# Swapping side chains on a minibinder for a Bacillales nucleotidase

The target was a nucleotidase from Bacillales.

Target sequence: MKSGKVLTIGIDIDGTVTSPSSIVPLMNECFGKNLRYEDCLEYNLANIYKITDEEFADWLDQYGERLYHEAPVHGNADQILRSWHQEHKLIYISAREDRHREVTLNWFSRYHIPYDEVDLIGSHDKLASARKWEVNLFLEDRLENALQLSEELEIPIFLFDTPYNQGVLPDFIHRVYTWEEVNHKVKQLFPQTASR

Starting minibinder: QPIDRAELSPEDQAIYLAVRRQALAKYEALIEEKKAEYGEDIFVSLEKVAVVEDGILTITITYIWPEADGPDEDAQSETDIQERPEQ

A model of the two together, with the target as the first chain:
């Protein structure tokens, strides 16, 4: 028997459930670079690799399926998500295009990651989807998305610390370093039995 | 006033990011140390703030434990400070 509030948790995929560093070795190979993940100081990797946005889009069209298939799990995300699904709804909202649904769901199955919905929207503009599913909180790695969702929805946003999202955060955005930290802070913000 | 990394000089941005990497390594070690002291359920928080005042960049890293499991008056912290002239 569940006690406490059932949450609807909005969850980004790339860089949140998958390791945020997973793209770097493949881009290094393809563009002849030797960059470290910690050197990726902007979300827009085209600037880091000194290619055009069109060249990056073409690369992602060509290598995206391999990138998604080979991505490691971000820390112990899979363990935490399995635990959350016993009590909460899990709504994944991702900039991946819908044509990548098969590789995405196969990846979830391989790591036993549960979901109620996987919404592949092909856009970084996640606001409409987050409203549709009435999410209570959101997990992200991209600062621009976190800022938009925080401003428009006034819900807690958990931003995973990365080299490309350093910045001063408004009150609704909580910087986190591990999935264990997210799990702890969610319990603090949404206590099952706490009186305050 | 906290300052965004992007507002720093390129040299100071590199220093900020190096300090971040060192802080993350210490954070991981501190979690293991506190698990040995307080049990496997312990949790450690990390906060980092960069400030520029009077031409001096100050990066402050604060580690906090036990954040969730103890009374507020029992919370402990450790703070590391890096200071240097702004480039």
């Amino acid at each position: 028997m569940k006690s406490g509030k059932v949450l609807t948790i909005g969850i980004d995929i790339d860089g949140t459930v998958t390791s945020p560093s997973s793209i770097v070795p493949l881009m290094n190979e393809c563009f002849g670079k030797n960059l470290r993940y910690e050197d990726c100081l902007e979300y827009n990797l085209a600037n880091i690799y000194k290619i055009t946005d069109e060249e990056f889009a073409d690369w992602l069209d060509q290598y995206g399926e391999r990138l998604y298939h080979e991505a490691p799990v971000h820390g112990n995300a899979d363990q935490i998500l399995r635990s959350w699904h016993q009590e909460h709804k899990l709504i994944y909202i991702s900039a991946r295009e819908d044509r990548h649904r098969e590789v995405t769901l196969n990846w979830f199955s391989r790591y036993h990651i549960p979901y109620d919905e996987v919404d592949l929207i092909g856009s970084h503009d996640k606001l409409a989807s987050a409203r549709k599913w009435e999410v209570n909180l959101f997990l992200e790695d991209r600062l621009e998305n976190a800022l938009q969702l925080s401003e428009e929805l006034e819900i807690p946003i958990f931003l995973f610390d990365t080299p490309y999202n350093q910045g001063v955060l408004p009150d609704f955005i909580h910087r986190v370093y591990t999935w264990e930290e997210v799990n702890h802070k969610v319990k603090q913000l949404f206590p099952q039995t706490a009186s305050r | 006033q906290p300052i965004d990394r992007a507002e720093l000089s390129p040299e100071d941005q590199a220093i900020y990011l190096a300090v971040r990497r060192q802080a993350l390594a210490k954070y991981e070690a501190l979690i293991e140390e506190k698990k040995a002291e307080y049990g496997e359920d312990i949790f450690v928080s990390l906060e980092k703030v960069a400030v520029v005042e009077d031409g001096i960049l100050t990066i402050t890293i604060t580690y906090i434990w036990p954040e969730a499991d103890g009374p507020d008056e029992d919370a402990q912290s450790e703070t590391d400070i890096q200071e240097r002239p702004e480039q």

Every structure and binding effect described here was predicted by computer, and none was measured in a lab.

## R20V

With R20V introduced, the predicted verdict for binding was severe impairment. Arg20, on the binder's first helix, had formed salt bridges with the target's Glu38 and Asp161 and rested against Pro163 and Gln166. Valine is short and uncharged, so it probably could replace neither role. No reliable bound arrangement emerged, and the starting design remained the incumbent.

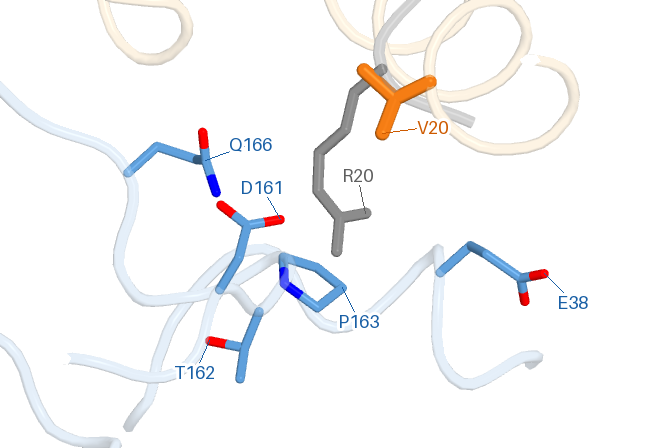
R20V, with the old side chain in gray, the new one in orange, and the target's Glu38, Asp161, Thr162, Pro163 and Gln166 in blue. Throughout, dashed lines are the polar contacts of just the one model drawn; the discussion ignores those that don't recur across predictions.

## L46G

Under the L46G variant, the modelled interaction was strongly disfavoured. Leu46, on the binder's first strand, had lain against the target's Tyr177. Glycine leaves no side chain to cover that aromatic ring, which may explain why the binder could no longer be placed with confidence. Leucine stayed.

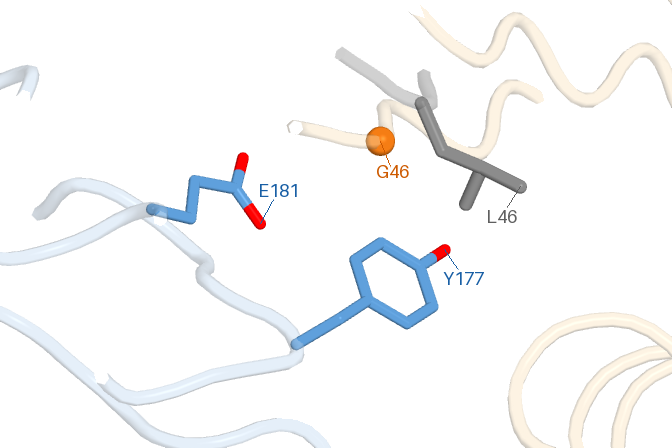
L46G beside the target's Tyr177 and Glu181.

## K34Y/K48M

With K34Y/K48M, the target was expected to be held about equally tightly. Binder position 34, on the first helix, made no lasting contact as either residue. On the first strand, Lys48 had formed a salt bridge with the target's Asp161 and hydrogen bonds with Gln166 and Tyr177, while sitting near the like-charged Arg175. Methionine kept none of this.

Elsewhere, the binder's Phe43 gained contact with target Glu180, while its Arg20 and Arg21 lost packing against target Pro163 and Glu38, respectively. These shifts did not clearly explain the even result, and neither swap was kept.

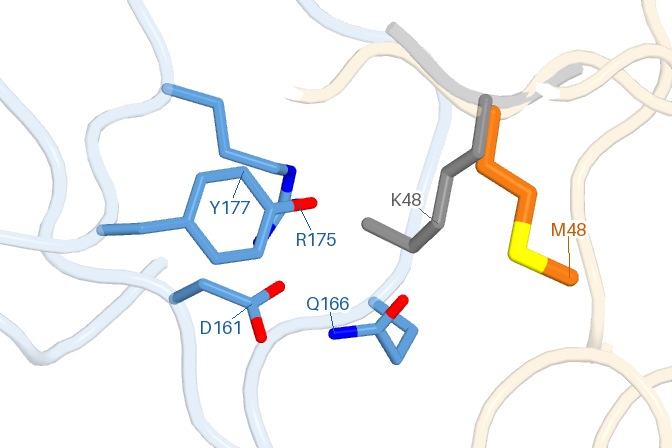
K48M with the target's Asp161, Gln166, Arg175 and Tyr177.

## P66F

Where P66F was made, the computed affinity climbed. Pro66, on the binder's second strand, had no steady partner, whereas phenylalanine reached His184 on a target helix. The binder's Phe43 also picked up the target's Glu180. The new ring plausibly helped by covering more of the target's surface, and this variant became the incumbent.

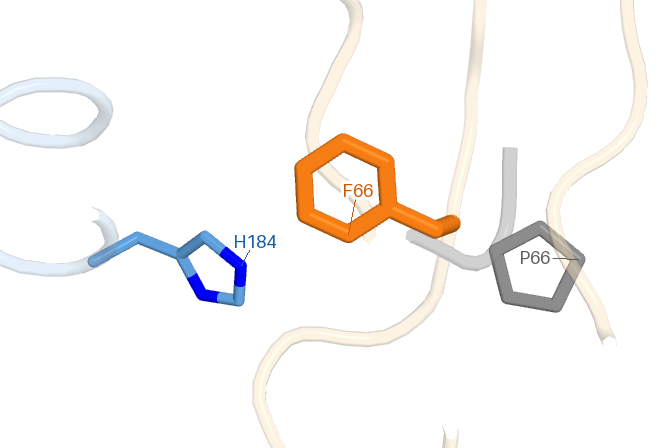
P66F next to the target's His184.

## R20G

The prediction for R20G read: probably a much worse binder. Glycine removed the side chain that had paired with the target's Glu38 and Asp161 and covered Pro163 and Gln166, and it may also have loosened the helix. No convincing complex emerged, so the swap was dropped.

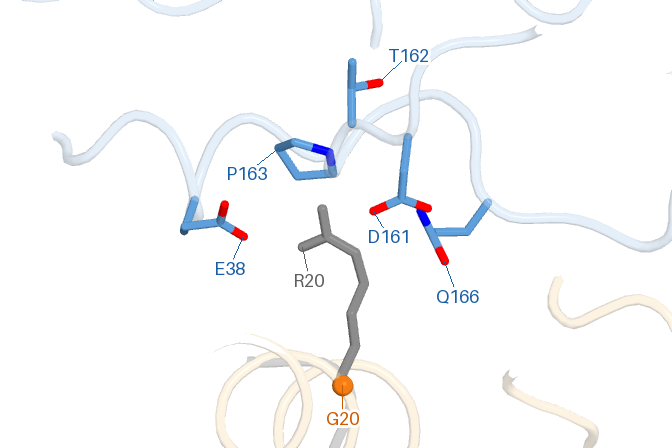
R20G laid onto the earlier design's pose, with the target's Glu38, Asp161, Thr162, Pro163 and Gln166.

## R20Y

When R20Y was introduced, the computed verdict was a large impairment. Tyrosine still leaned on the target's Pro163 and Gln166 and hydrogen-bonded to Asp161, but both salt bridges were gone. The binder's Tyr16 and Leu24 lost their packing against target Gln166 and Tyr177, respectively, although its Asp4 gained target Gly167. Bulk and a neutral hydrogen bond apparently could not stand in for arginine, which stayed.

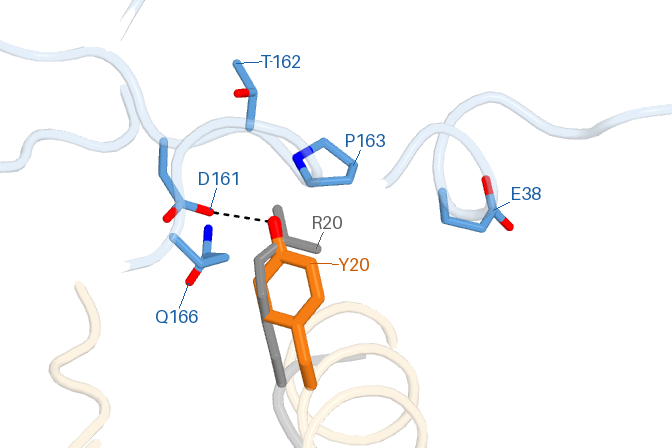
R20Y among the target's Glu38, Asp161, Thr162, Pro163 and Gln166.

## K48V

Under K48V, the predicted interaction was heavily disfavoured. Valine only grazed the target's Tyr177, giving up lysine's salt bridge and hydrogen bonds, while the binder's Arg5 gained contact with target Gln166. The missing polar bonds were a likely cause, though an incomplete one, since K34Y/K48M had shed them without evident cost. The incumbent stood.

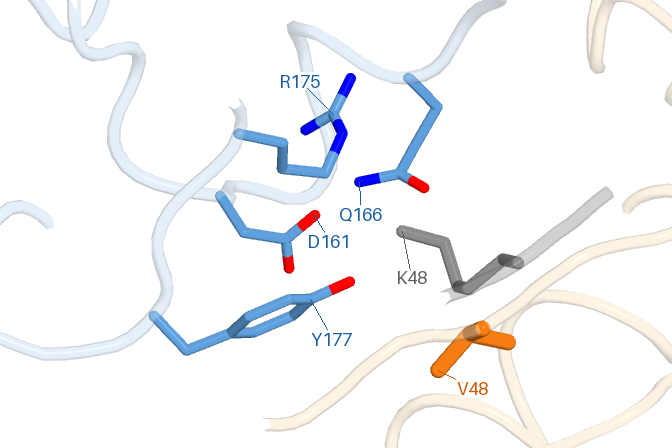
K48V facing the target's Asp161, Gln166, Arg175 and Tyr177.

## F66Y

With F66Y in place, the target was modelled as held about equally tightly. Tyrosine kept the packing against the target's His184 and added a hydrogen bond to it. That suggested the ring supplied the benefit, perhaps because a new hydrogen bond must first displace water. Phe66 was retained.

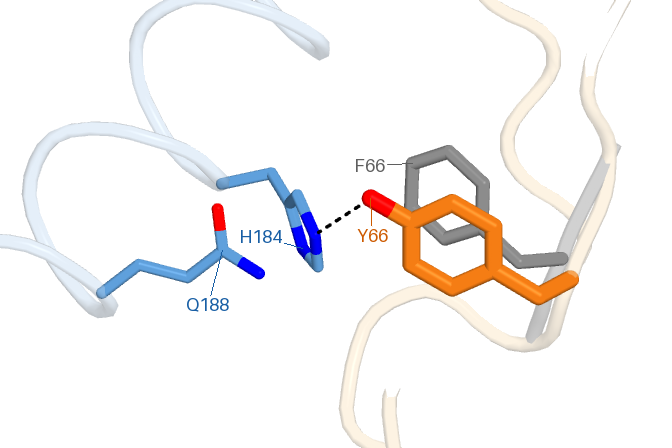
F66Y near the target's His184 and Gln188.

## V44G

Where V44G was made, predicted affinity rose. Val44, on the binder's first strand, had made no consistent contact, and glycine merely brushed the target's Glu181. The binder's Tyr27 even lost its packing against target Tyr177, and its Asp72 lost a hydrogen bond to target Gln188. The contacts did not explain the gain. Gly44 joined Phe66 in the incumbent.

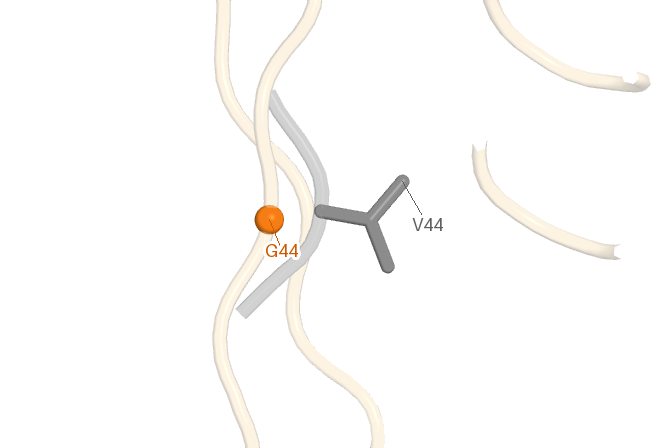
V44G, with no target residue close enough to be drawn.

## K48M

The computed call on K48M alone was: probably a far worse binder. Methionine lost the salt bridge to the target's Asp161 and the hydrogen bond to Tyr177. The binder's Tyr27 regained target Tyr177, but its Tyr16 stopped packing against target Gln166.

The same swap had been tolerated alongside K34Y, before P66F and V44G, so the value of lysine's bonds seemed to depend on the surrounding sequence. Lys48 stayed.

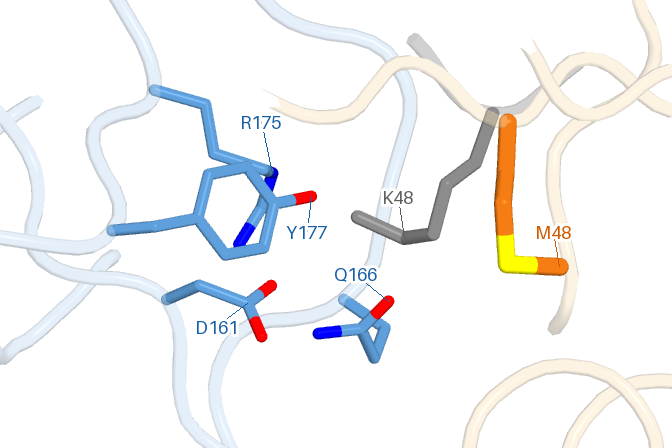
K48M alongside the target's Asp161, Gln166, Arg175 and Tyr177.

## L46Y

Once L46Y was introduced, the modelled verdict was a steep impairment. Tyrosine kept the packing against the target's Tyr177, added a backbone hydrogen bond to it, and hydrogen-bonded to Asp161. The binder's Arg20 also reached target Thr162, and its Arg21 formed a salt bridge with target Asp39.

However, the binder's Lys48 lost its bonds to those same Asp161 and Tyr177 partners. The larger ring may have crowded out a more valuable neighbour, and the swap was rejected.

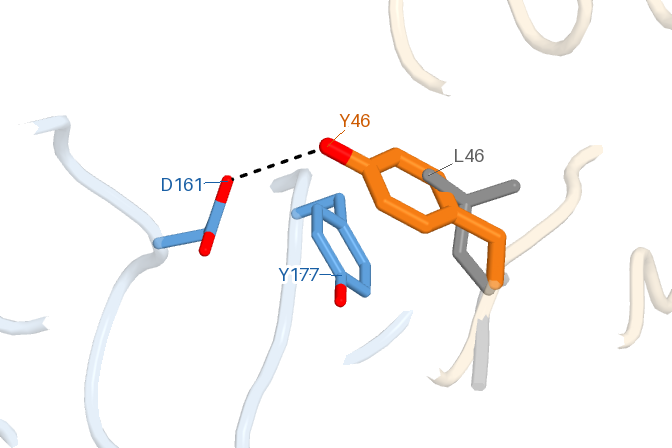
L46Y with the target's Asp161 and Tyr177.

## I3L

Under the I3L variant, the predicted interaction was essentially unaffected. In the binder's opening loop, isoleucine and leucine each only skimmed the target's Val168. Trading similar hydrophobic side chains at so light a contact presumably mattered little, and Ile3 remained.

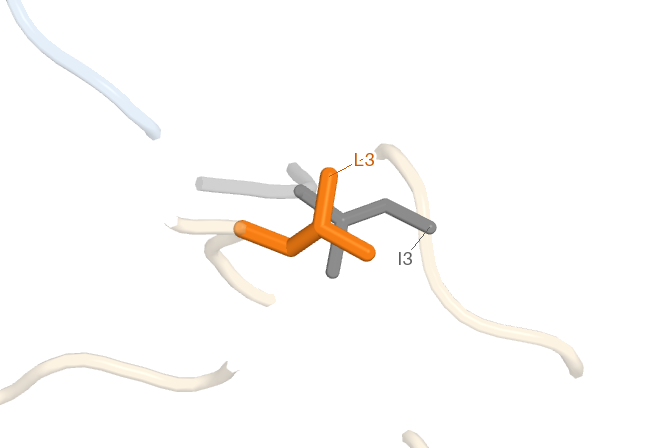
I3L, with no target residue near enough to be shown.

## R20K

With R20K, the target was expected to be held far more weakly. In the incumbent, Arg20 paired with the target's Asp161 and lay across Pro163 and Gln166. Lysine preserved the charge yet yielded no trustworthy bound structure. Arginine's flat guanidinium group, which can pack and donate several hydrogen bonds at once, probably mattered as well. The incumbent was unchanged.

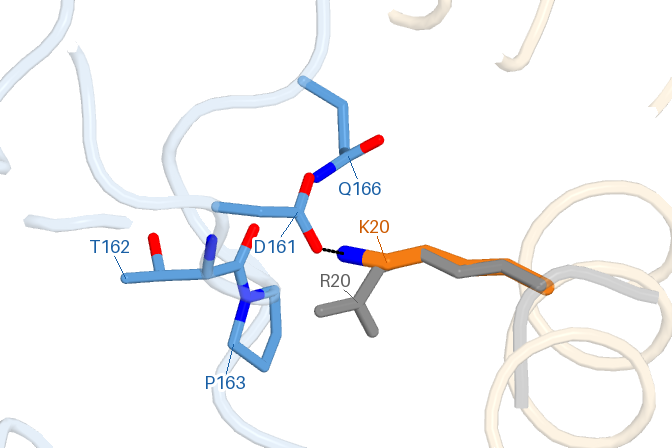
R20K beside the target's Asp161, Thr162, Pro163 and Gln166.

## I3W

Where I3W was made, computed affinity was roughly preserved. Tryptophan settled against the target's Gly167 and Val168, where isoleucine had hardly reached Val168. The added contact brought no clear benefit, possibly because pinning down a loop near the chain's end has its own cost. The swap was set aside.

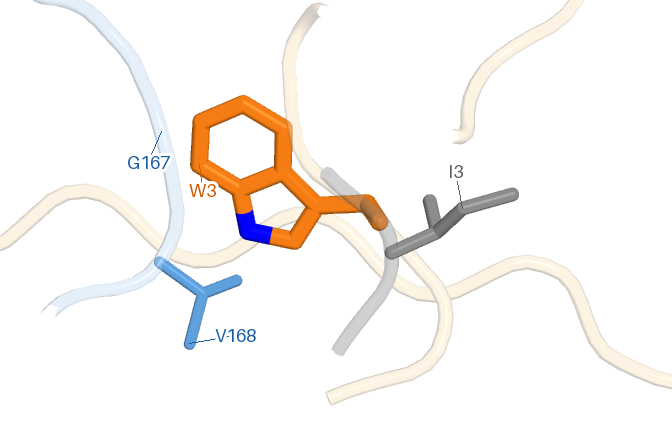
I3W next to the target's Gly167 and Val168.

## L17Y

The prediction marked L17Y as probably a better binder. Leu17, on the binder's first helix, had touched only the target's Leu41. Tyrosine kept that contact and extended to Gln166. The binder's Arg5 also gained packing against that glutamine, while its Asp72 lost contact with target Gln188. A long ring with a polar tip plausibly suited a site spanning hydrophobic and polar residues, and Tyr17 entered the incumbent.

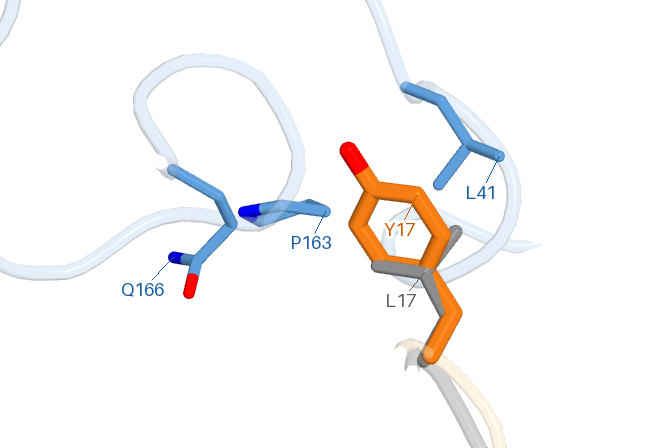
L17Y among the target's Leu41, Pro163 and Gln166.

## R5V/F43V

With R5V/F43V introduced, the predicted verdict was improvement. In the binder's opening loop, Arg5 had rested on the target's Gln166, which Val5 scarcely reached. On the first strand, Phe43 had contacted the target's Glu180, whereas Val43 met both Glu180 and Glu181. The binder's Asp4 shifted its packing from target Gly167 to Val168, and its Asp72 regained target Gln188.

Valine suits strands and may have fitted the target helix more snugly, but neither swap was tested alone, so neither could take the credit. Both were carried forward.

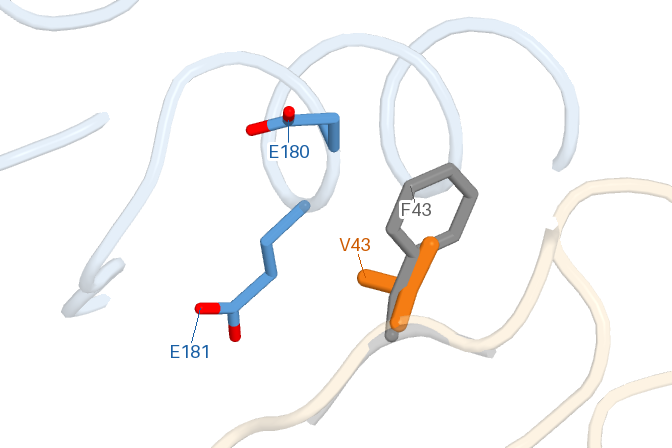
F43V facing the target's Glu180 and Glu181.

## R20M/L46T

Under R20M/L46T, the modelled interaction was strongly disfavoured. Methionine lacked the charge for salt bridges to the target's Glu38 and Asp161, and threonine offered target Tyr177 less hydrophobic surface than leucine had. No dependable complex emerged. Either swap or both could have been responsible, and neither was kept.

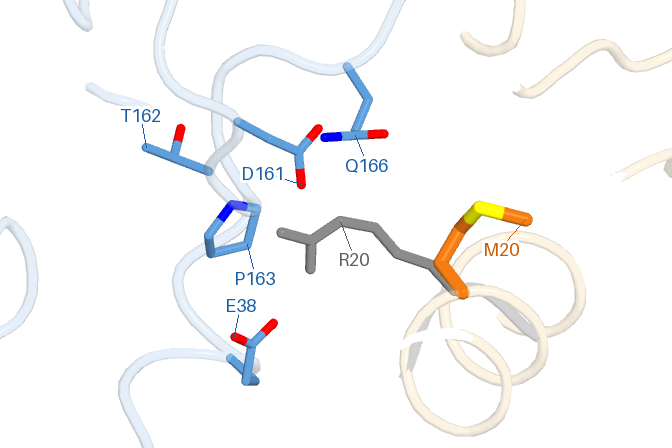
R20M laid onto the earlier design's pose, with the target's Glu38, Asp161, Thr162, Pro163 and Gln166.

## What this target wants from a binder

The best design carried R5V/L17Y/F43V/V44G/P66F. It was predicted to bind far better than the start, with a confidently modelled interface.

Final sequence: QPIDVAELSPEDQAIYYAVRRQALAKYEALIEEKKAEYGEDIVGSLEKVAVVEDGILTITITYIWFEADGPDEDAQSETDIQERPEQ

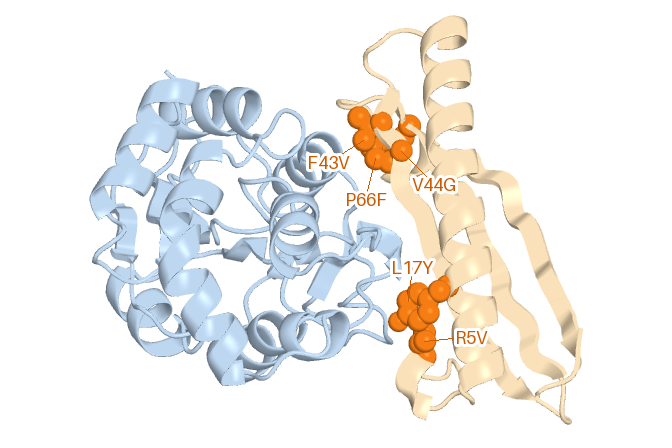
The whole final complex, with the target in pale blue, the binder in pale orange, and side chains that differ from the start as orange spheres.

The predictions favoured three binder anchors: arginine at 20 for the target's Glu38, Asp161, Pro163 and Gln166; a medium-sized hydrophobic leucine at 46 for its Tyr177; and lysine at 48 for its Asp161 and Tyr177. Around these, they favoured tyrosine at 17, spanning target Leu41 and Gln166, and an aromatic ring at 66 against target His184. Glycine at 44 helped for unclear reasons, valines at 5 and 43 helped as a pair, and the swaps at 3 made little difference.

They argued against replacing Arg20, even with lysine, against glycine or tyrosine at 46, and, in two variants out of three, against a hydrophobic residue at 48. Extra contacts alone did not guarantee better predicted binding, and every gain left the three anchor residues in place.